# Designing a minibinder against a Microbacterium TfoX N-terminal domain-containing protein

The target was a TfoX N-terminal domain-containing protein from Microbacterium.

Target sequence: MAADRRIAEFIRDQLAELGDVQIKRLFSGWGLVLHGEFIGAVLGDEFYLKVDPYAFDRMSAEGGHAFSYTRKDGRLVTIDKWCSVPDAHLDNAASLTEYVRNMTGVL

Starting binder: QEEFDMDESEMRDAMMMFLQMVADLMEQMMEQGGSEDDLEEVFREAKEDMKEGFSEDYERMFRQFMRNNRVRRTYEREFDRAFNRVRERFRRR

Predicted starting complex, target first:
Amino acid sequence: MAADRRIAEFIRDQLAELGDVQIKRLFSGWGLVLHGEFIGAVLGDEFYLKVDPYAFDRMSAEGGHAFSYTRKDGRLVTIDKWCSVPDAHLDNAASLTEYVRNMTGVL
Amino acid sequence: QEEFDMDESEMRDAMMMFLQMVADLMEQMMEQGGSEDDLEEVFREAKEDMKEGFSEDYERMFRQFMRNNRVRRTYEREFDRAFNRVRERFRRR
């Protein structure tokens, strides 16, 4: 999964103004940790933020979506506390940093 | 294909993140009108969904990880702790 790590390293570097963002290997991707807490994760080729319902609604209005997976019985499970960041914000460090601050409240 | 070579520290971090996601799911389900009895069922189902939510390659790696009795007991203990934290929060509401 070298490509997934490169995405996580890119996101970490984009967020350097938040502080010492670290990436940690997960079973299915890479977690982003700030001040000892997971603030988000890169799963597949998408960056998810841990958010409250208000932030979820705002992010989904811009094209974000809940993290989801399909059970073996075909049932879809979604976790609204983990919402994808729209691609438009990933290309610019200032844009991404401000987006993360606005949606998560981290300083 | 590609080898999933995670050391014990990386496996612990991955397990704890996964457990946090399970706790988040349980909280969401309880906020949608679940009862304490539903919580135990949700917990059991989330435990099975956790195993099913991985890709086939990661599922095999997780099963290999769980073959170690010390590691498996640590995982089970941490999973039970996560469940109890959620239960305690709902009891204090």
């Amino acid at each position: 999964m070298a490509a997934d790590r490169r995405i996580a390293e890119f996101i970490r570097d984009q967020l350097a103004e938040l502080g010492d963002v670290q990436i940690k290997r997960l079973f299915s991707g890479w977690g982003l940790v700030l001040h000892g807490e997971f603030i988000g994760a890169v799963l597949g080729d998408e960056f998810y933020l841990k958010v409250d319902p208000y932030a979820f609604d705002r992010m989904s209005a811009e094209g974000g979506h809940a993290f989801s997976y399909t059970r073996k019985d075909g049932r879809l499970v979604t976790i609204d506390k983990w919402c994808s960041v729209p691609d438009a914000h990933l290309d610019n460090a200032a844009s991404l940093t401000e987006y993360v601050r606005n949606m998560t409240g981290v300083l | 294909q590609e080898e999933f070579d995670m050391d014990e520290s990386e496996m612990r971090d991955a397990m704890m993140m996964f457990l946090q996601m399970v706790a988040d799911l349980m909280e969401q389900m309880m906020e949608q009108g679940g009862s304490e009895d539903d919580l135990e069922e949700v917990f059991r189902e989330a435990k099975e969904d956790m195993k099913e939510g991985f890709s086939e390659d990661y599922e095999r790696m997780f099963r290999q990880f769980m073959r170690n009795n010390r590691v498996r007991r640590t995982y089970e203990r941490e999973f039970d702790r996560a469940f109890n934290r959620v239960r305690e929060r709902f009891r204090r509401r």

Every structure and effect described here came from computer prediction, not from measurement.

## Step 1: Glu27 to Met

Mutating Glu27 to Met in the binder's helix 1 probably lowered predicted affinity, so the starting design remained the running best. Glu27 had formed a salt bridge with target Lys81, which neutral methionine cannot do. The mutant could not be placed reliably on the target.

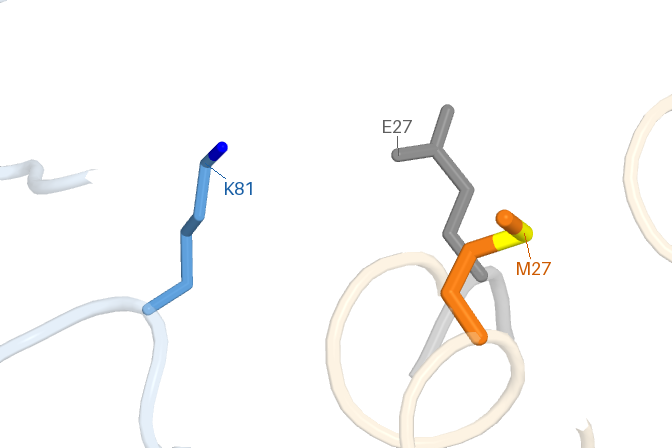
Glu27 to Met beside Lys81, with the old side chain gray, the new one orange and target residues blue. Throughout, dashed lines are the polar contacts of just the one model drawn; a bond that most other predictions lack is treated as absent in the text.

## Step 2: Gly53 to Tyr

With Gly53 to Tyr in helix 2, predicted affinity rose, and this became the running best. Glycine had only grazed target Tyr69, whereas the new ring rested against both Phe67 and Tyr69, probably filling vacant space on that aromatic surface. Elsewhere, binder Glu10 and Glu31 gained salt bridges to target Arg25 and Lys81 respectively, while binder Glu45 lost its own.

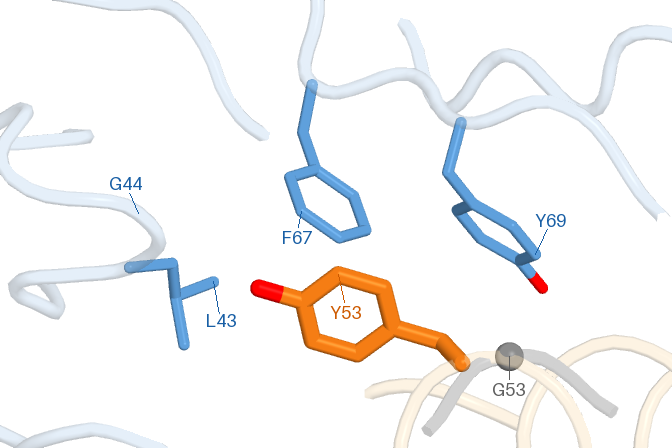
Gly53 to Tyr with target Leu43, Gly44, Phe67 and Tyr69.

## Step 3: Gln1 to Ser

Gln1 to Ser left predicted affinity essentially unchanged and was not kept. Neither residue, at the tip of the binder's N-terminal loop, made lasting contact with the target.

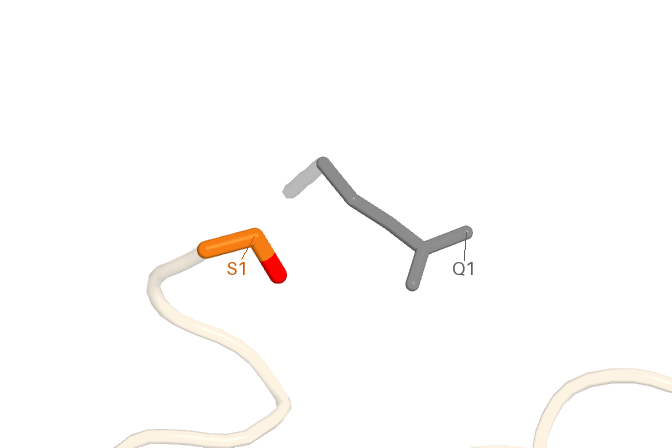
Gln1 to Ser, with the old binder overlaid on the new pose and no target residue near enough to draw.

## Step 4: Glu27 to Arg

Glu27 to Arg made predicted affinity fall sharply and was discarded. No dependable binding mode emerged, plausibly because the attraction to target Lys81 had turned into repulsion.

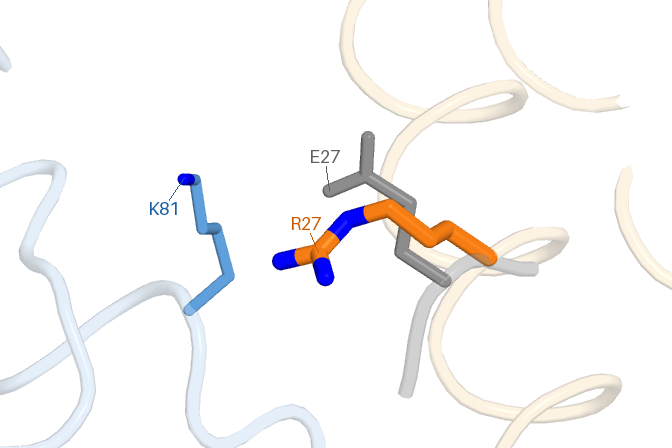
Glu27 to Arg beside target Lys81.

## Step 5: Glu10 to Trp

For Glu10 to Trp in helix 1, predicted affinity was lower, and the running best stood. Tryptophan lay against target Arg25 but gave up the salt bridge to it, and binder Met6 lost touch with that arginine. The ring apparently did not repay those losses.

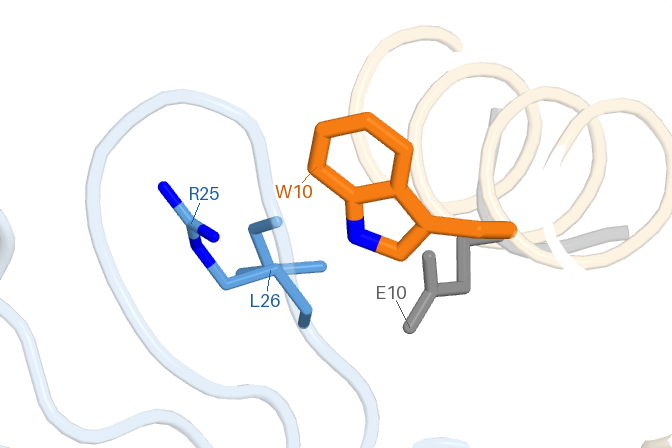
Glu10 to Trp with target Arg25 and Leu26.

## Step 6: Asp13 to Pro, Glu31 to Phe

Together, Asp13 to Pro and Glu31 to Phe lowered predicted affinity, and neither was kept. Pro13 still touched target Lys24 but lacked aspartate's salt bridge, while Phe31 made no lasting contact where glutamate had paired with target Lys81. Proline may also have strained helix 1, but these effects could not be separated.

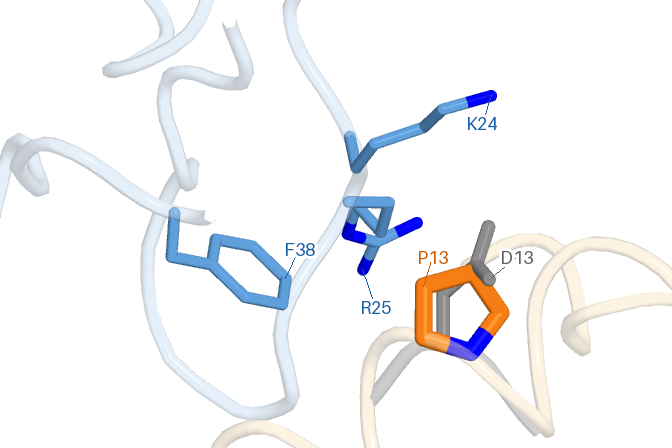
Asp13 to Pro with target Lys24, Arg25 and Phe38.

## Step 7: Glu27 to Ala

After Glu27 to Ala, predicted affinity fell, so glutamate stayed. Alanine hardly reached target Lys81. Taken with the methionine and arginine results, this suggested that the position needed its negative charge.

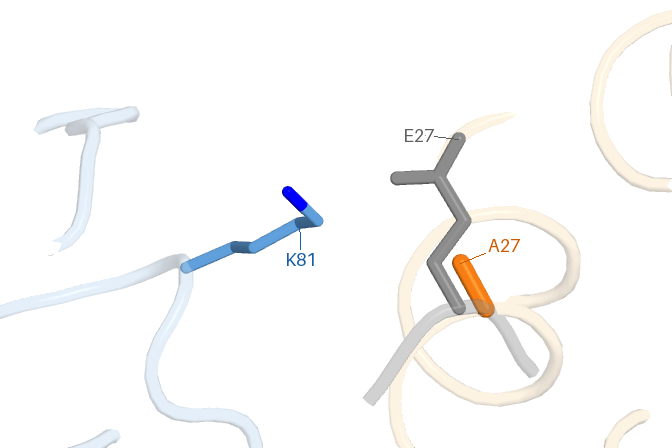
Glu27 to Ala beside target Lys81.

## Step 8: Glu10 to Pro, Gln20 to Tyr, Glu31 to Lys, Tyr58 to Val

Combining Glu10 to Pro, Gln20 to Tyr, Glu31 to Lys and Tyr58 to Val gave far lower predicted affinity, and the set was dropped. The glutamates had paired with target Arg25 and Lys81. Gln20 had touched target Phe38 and hydrogen-bonded to Lys50, while Tyr58 in helix 3 had leaned on target Phe27. The new complex was too uncertain to show which change mattered.

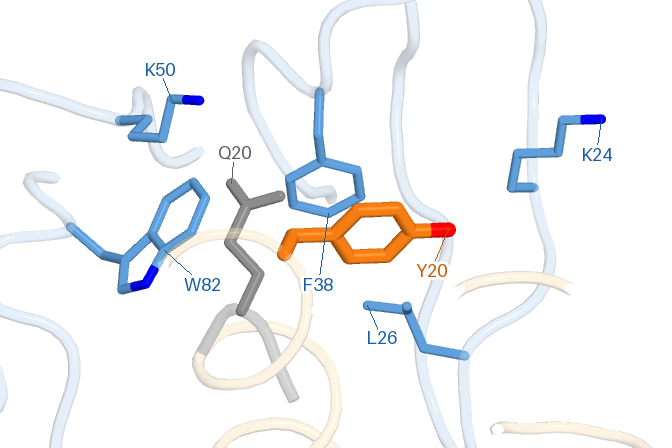
Gln20 to Tyr with target Lys24, Leu26, Phe38, Lys50 and Trp82.

## Step 9: Asp24 to Pro, Phe54 to Tyr

Asp24 to Pro with Phe54 to Tyr sent predicted affinity steeply down, and both were rejected. Asp24 had formed a salt bridge with target Lys50 and a hydrogen bond with Trp82, and Phe54 had touched target Phe27 and Ser28. Proline cannot replace those polar bonds and may have kinked helix 1, but no trustworthy pose was available to check.

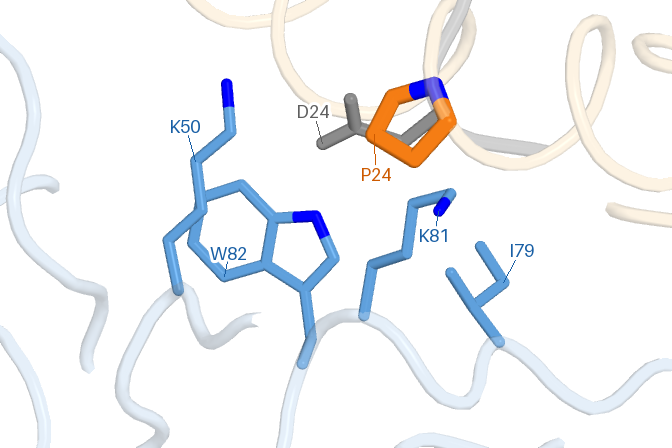
Asp24 to Pro, overlaid on the earlier pose, with target Lys50, Ile79, Lys81 and Trp82.

## Step 10: Asp24 to Met

Asp24 to Met reduced predicted affinity and was set aside. Methionine still reached target Lys50, Lys81 and Trp82, but without the salt bridge or hydrogen bond. This site seemed to need a carboxylate more than nonpolar bulk.

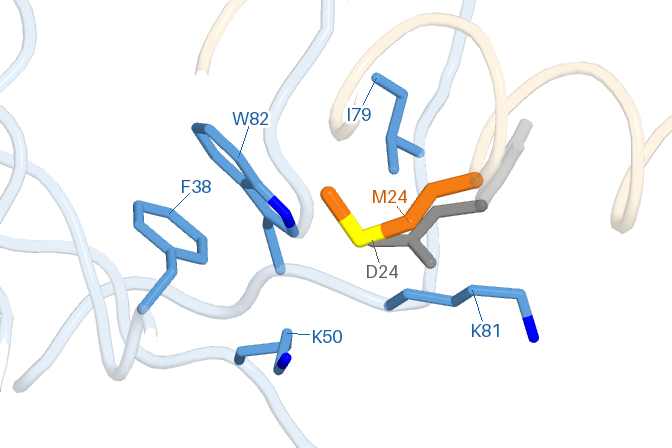
Asp24 to Met with target Phe38, Lys50, Ile79, Lys81 and Trp82.

## Step 11: Arg89 to Gln

With Arg89 to Gln in helix 4, predicted affinity was higher, giving a new running best. The arginine had sat near target Lys81, whereas glutamine made no persistent contact. Relief of charge repulsion was the likely benefit, even though binder Glu10 lost its salt bridge to target Arg25.

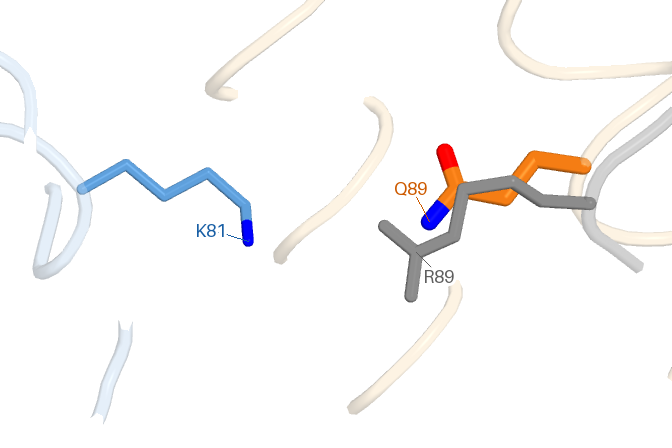
Arg89 to Gln near target Lys81.

## Step 12: Met17 to Tyr

Met17 to Tyr in helix 1 caused a large fall in predicted affinity and was not retained. Methionine had nestled among target Lys24, Leu26, Gly31 and Phe38, but tyrosine reached only Leu26 and Phe38. Its rigid, hydroxyl-tipped ring may have fitted this largely nonpolar patch poorly.

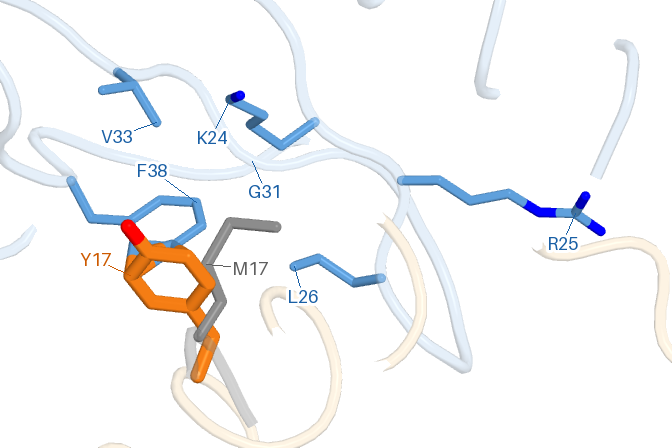
Met17 to Tyr with target Lys24, Arg25, Leu26, Gly31, Val33 and Phe38.

## Step 13: Asp13 to Leu, Glu31 to Lys, Glu52 to Lys, Phe54 to Met

When Asp13 to Leu, Glu31 to Lys, Glu52 to Lys and Phe54 to Met were combined, predicted affinity was much lower, and none was kept. The acids had paired with target Lys24, Lys81 and Arg71 respectively, and Phe54 had rested on target Leu26 and Phe27. Charge reversal opposite basic residues was a plausible cause, although the mutant's placement was unresolved.

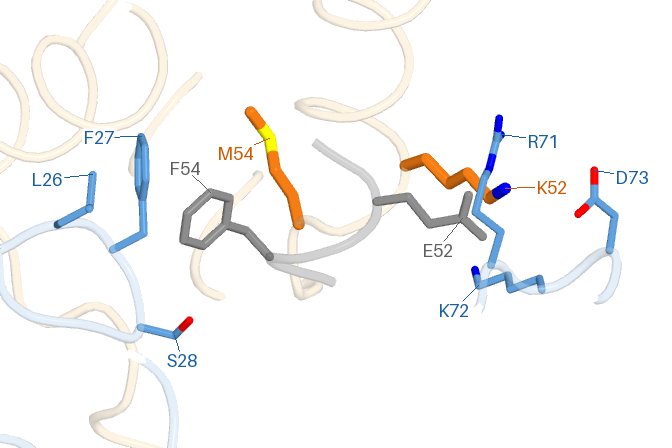
Glu52 to Lys and Phe54 to Met, overlaid on the earlier pose, with target Leu26, Phe27, Ser28, Arg71, Lys72 and Asp73.

## Step 14: Glu45 to Ala

Glu45 to Ala in helix 2 lowered predicted affinity, leaving the running best in place. Neither residue held a stable contact with the target, so direct contacts did not explain the result. Longer-range attraction to target Arg75 may have been lost.

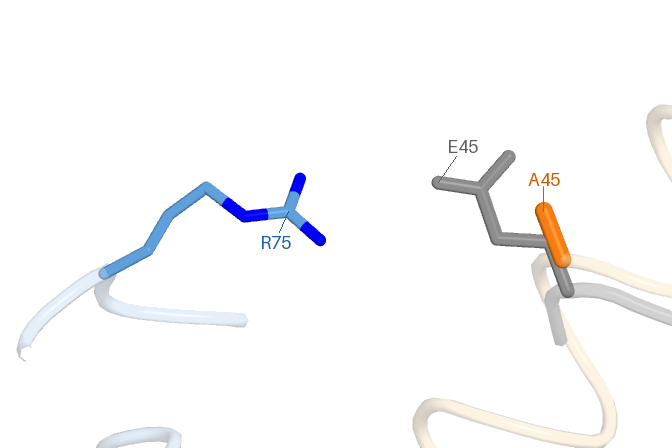
Glu45 to Ala near target Arg75.

## Step 15: Phe54 to Tyr

Tried alone, Phe54 to Tyr in helix 2 cut predicted affinity sharply and was discarded. The ring kept contact with target Phe27 but exchanged Leu26 for Ser28. The hydroxyl may have been unwelcome in this hydrophobic spot, and could have contributed to the result in step 9.

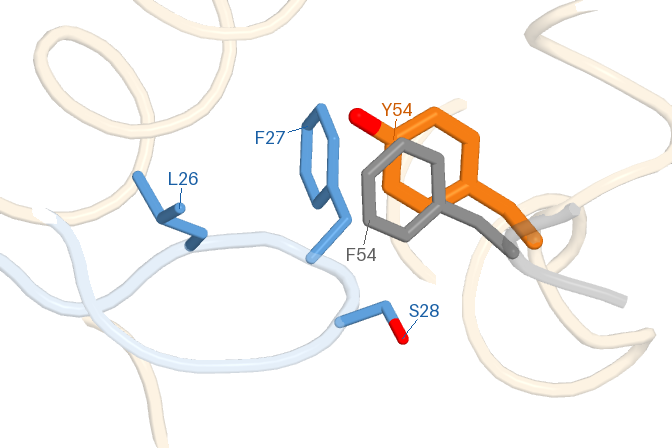
Phe54 to Tyr with target Leu26, Phe27 and Ser28.

## Step 16: Ala14 to Ser, Met17 to Leu

Ala14 to Ser plus Met17 to Leu raised predicted affinity, and both joined the running best. Alanine had simply touched target Phe27, whereas Ser14 also hydrogen-bonded to the backbone of target Arg25, Leu26 and Phe27. Leu17 kept the nonpolar contacts with Leu26 and Phe38, and binder Glu10 regained its salt bridge. A small hydroxyl suits exposed backbone, but neither mutation was tested alone.

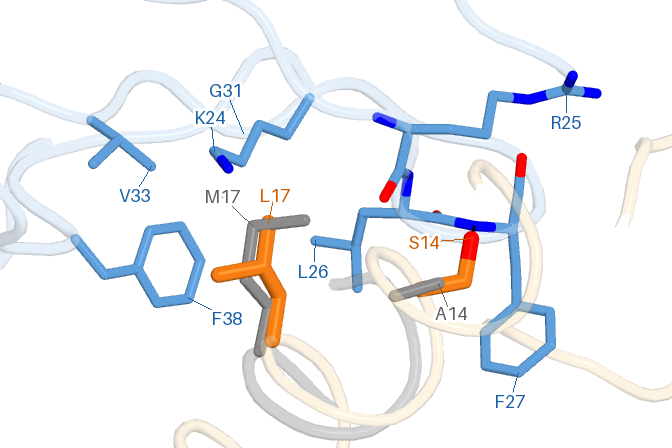
Ala14 to Ser and Met17 to Leu with target Lys24, Arg25, Leu26, Phe27, Gly31, Val33 and Phe38.

## Step 17: Met6 to Phe, Leu17 to Met, Glu27 to Tyr, Tyr53 to Phe

Under Met6 to Phe, Leu17 to Met, Glu27 to Tyr and Tyr53 to Phe, predicted affinity fell a long way, and all were dropped. Phe6 added contact with target Leu26, Met17 added target Trp82, and Phe53 stayed against target Phe67 and Tyr69. However, Tyr27 let go of target Lys81, and binder Ser14 lost hydrogen bonds to the target backbone. Earlier steps made losing Glu27 a suspect, though not a proven cause.

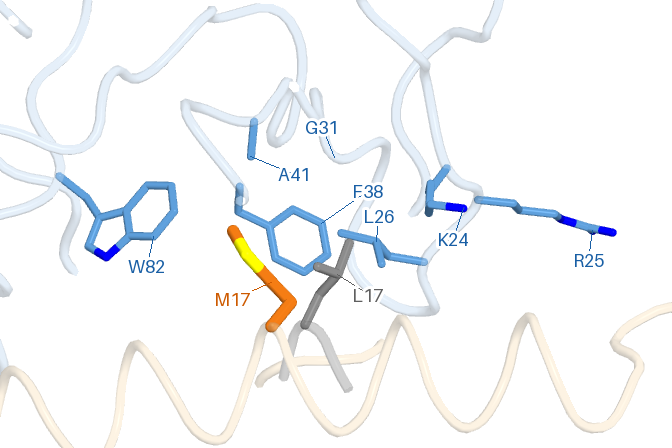
Leu17 to Met with target Lys24, Arg25, Leu26, Gly31, Phe38, Ala41 and Trp82.

## Step 18: Asp49 to Tyr

Asp49 to Tyr in helix 2 left predicted affinity far lower and was rejected. Aspartate had formed salt bridges with target Arg71 and Arg75, with a backbone hydrogen bond to Tyr69. In the mutant the binder shifted, and Tyr49 met target Phe27 instead, suggesting that the acid had anchored the pose.

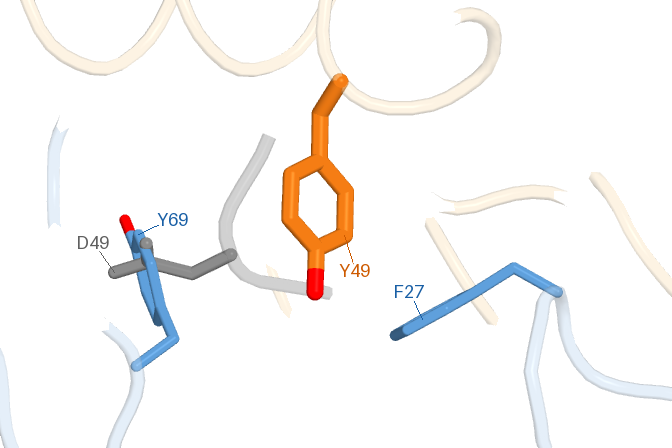
Asp49 to Tyr with target Phe27 and Tyr69, the old binder overlaid on the new pose.

## Step 19: Met29 to Arg, Glu48 to Asp, Met50 to Leu, Tyr58 to Phe

With Met29 to Arg, Glu48 to Asp, Met50 to Leu and Tyr58 to Phe, predicted affinity rose, and the set was kept. Leu50 preserved methionine's contacts with target Tyr69 and Ile79. Phe58 gave up tyrosine's hydrogen bonds but stayed on target Phe27, which binder Phe4 now also touched. Asp48 lost a faint contact with target Arg71, and Arg29 brought positive charge near target Arg75. These contacts did not clearly explain the gain.

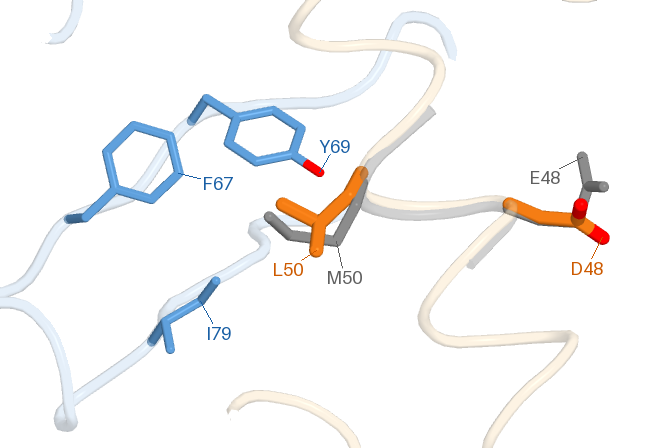
Met50 to Leu and Glu48 to Asp with target Phe67, Tyr69 and Ile79.

## The final design

The design from step 19 was the overall best, with a confidently modelled interface and far higher predicted affinity than the start. It carried the mutations from steps 2, 11, 16 and 19.

Final binder: QEEFDMDESEMRDSMMLFLQMVADLMEQRMEQGGSEDDLEEVFREAKDDLKEYFSEDFERMFRQFMRNNRVRRTYEREFDRAFNRVREQFRRR

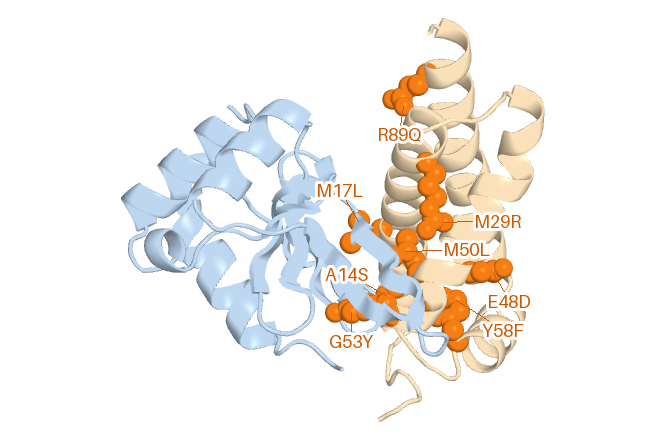
The final complex, with the target pale blue, the binder pale orange and the changed side chains as orange spheres.

## What the target wanted

The predictions favored acids facing the target's basic residues, especially binder Asp24 at Lys50, Glu27 at Lys81 and Asp49 at Arg71 and Arg75. Glu10 and Glu45 were also worth keeping, while support for Asp13, Glu31 and Glu52 came only from combined mutations.

They also favored well-fitted hydrophobic side chains: binder Tyr53 against target Phe67 and Tyr69, Phe54 against target Leu26 and Phe27, and an aliphatic residue at 17 against target Leu26 and Phe38. Binder Ser14, introduced together with Leu17, supplied hydrogen bonds to the neighbouring target backbone.

The predictions argued against neutralizing or reversing the key acids, placing tyrosine at binder positions 17 or 54, and putting positive charge near target Lys81. Prolines in helix 1 also looked risky, although they were only tried alongside other mutations.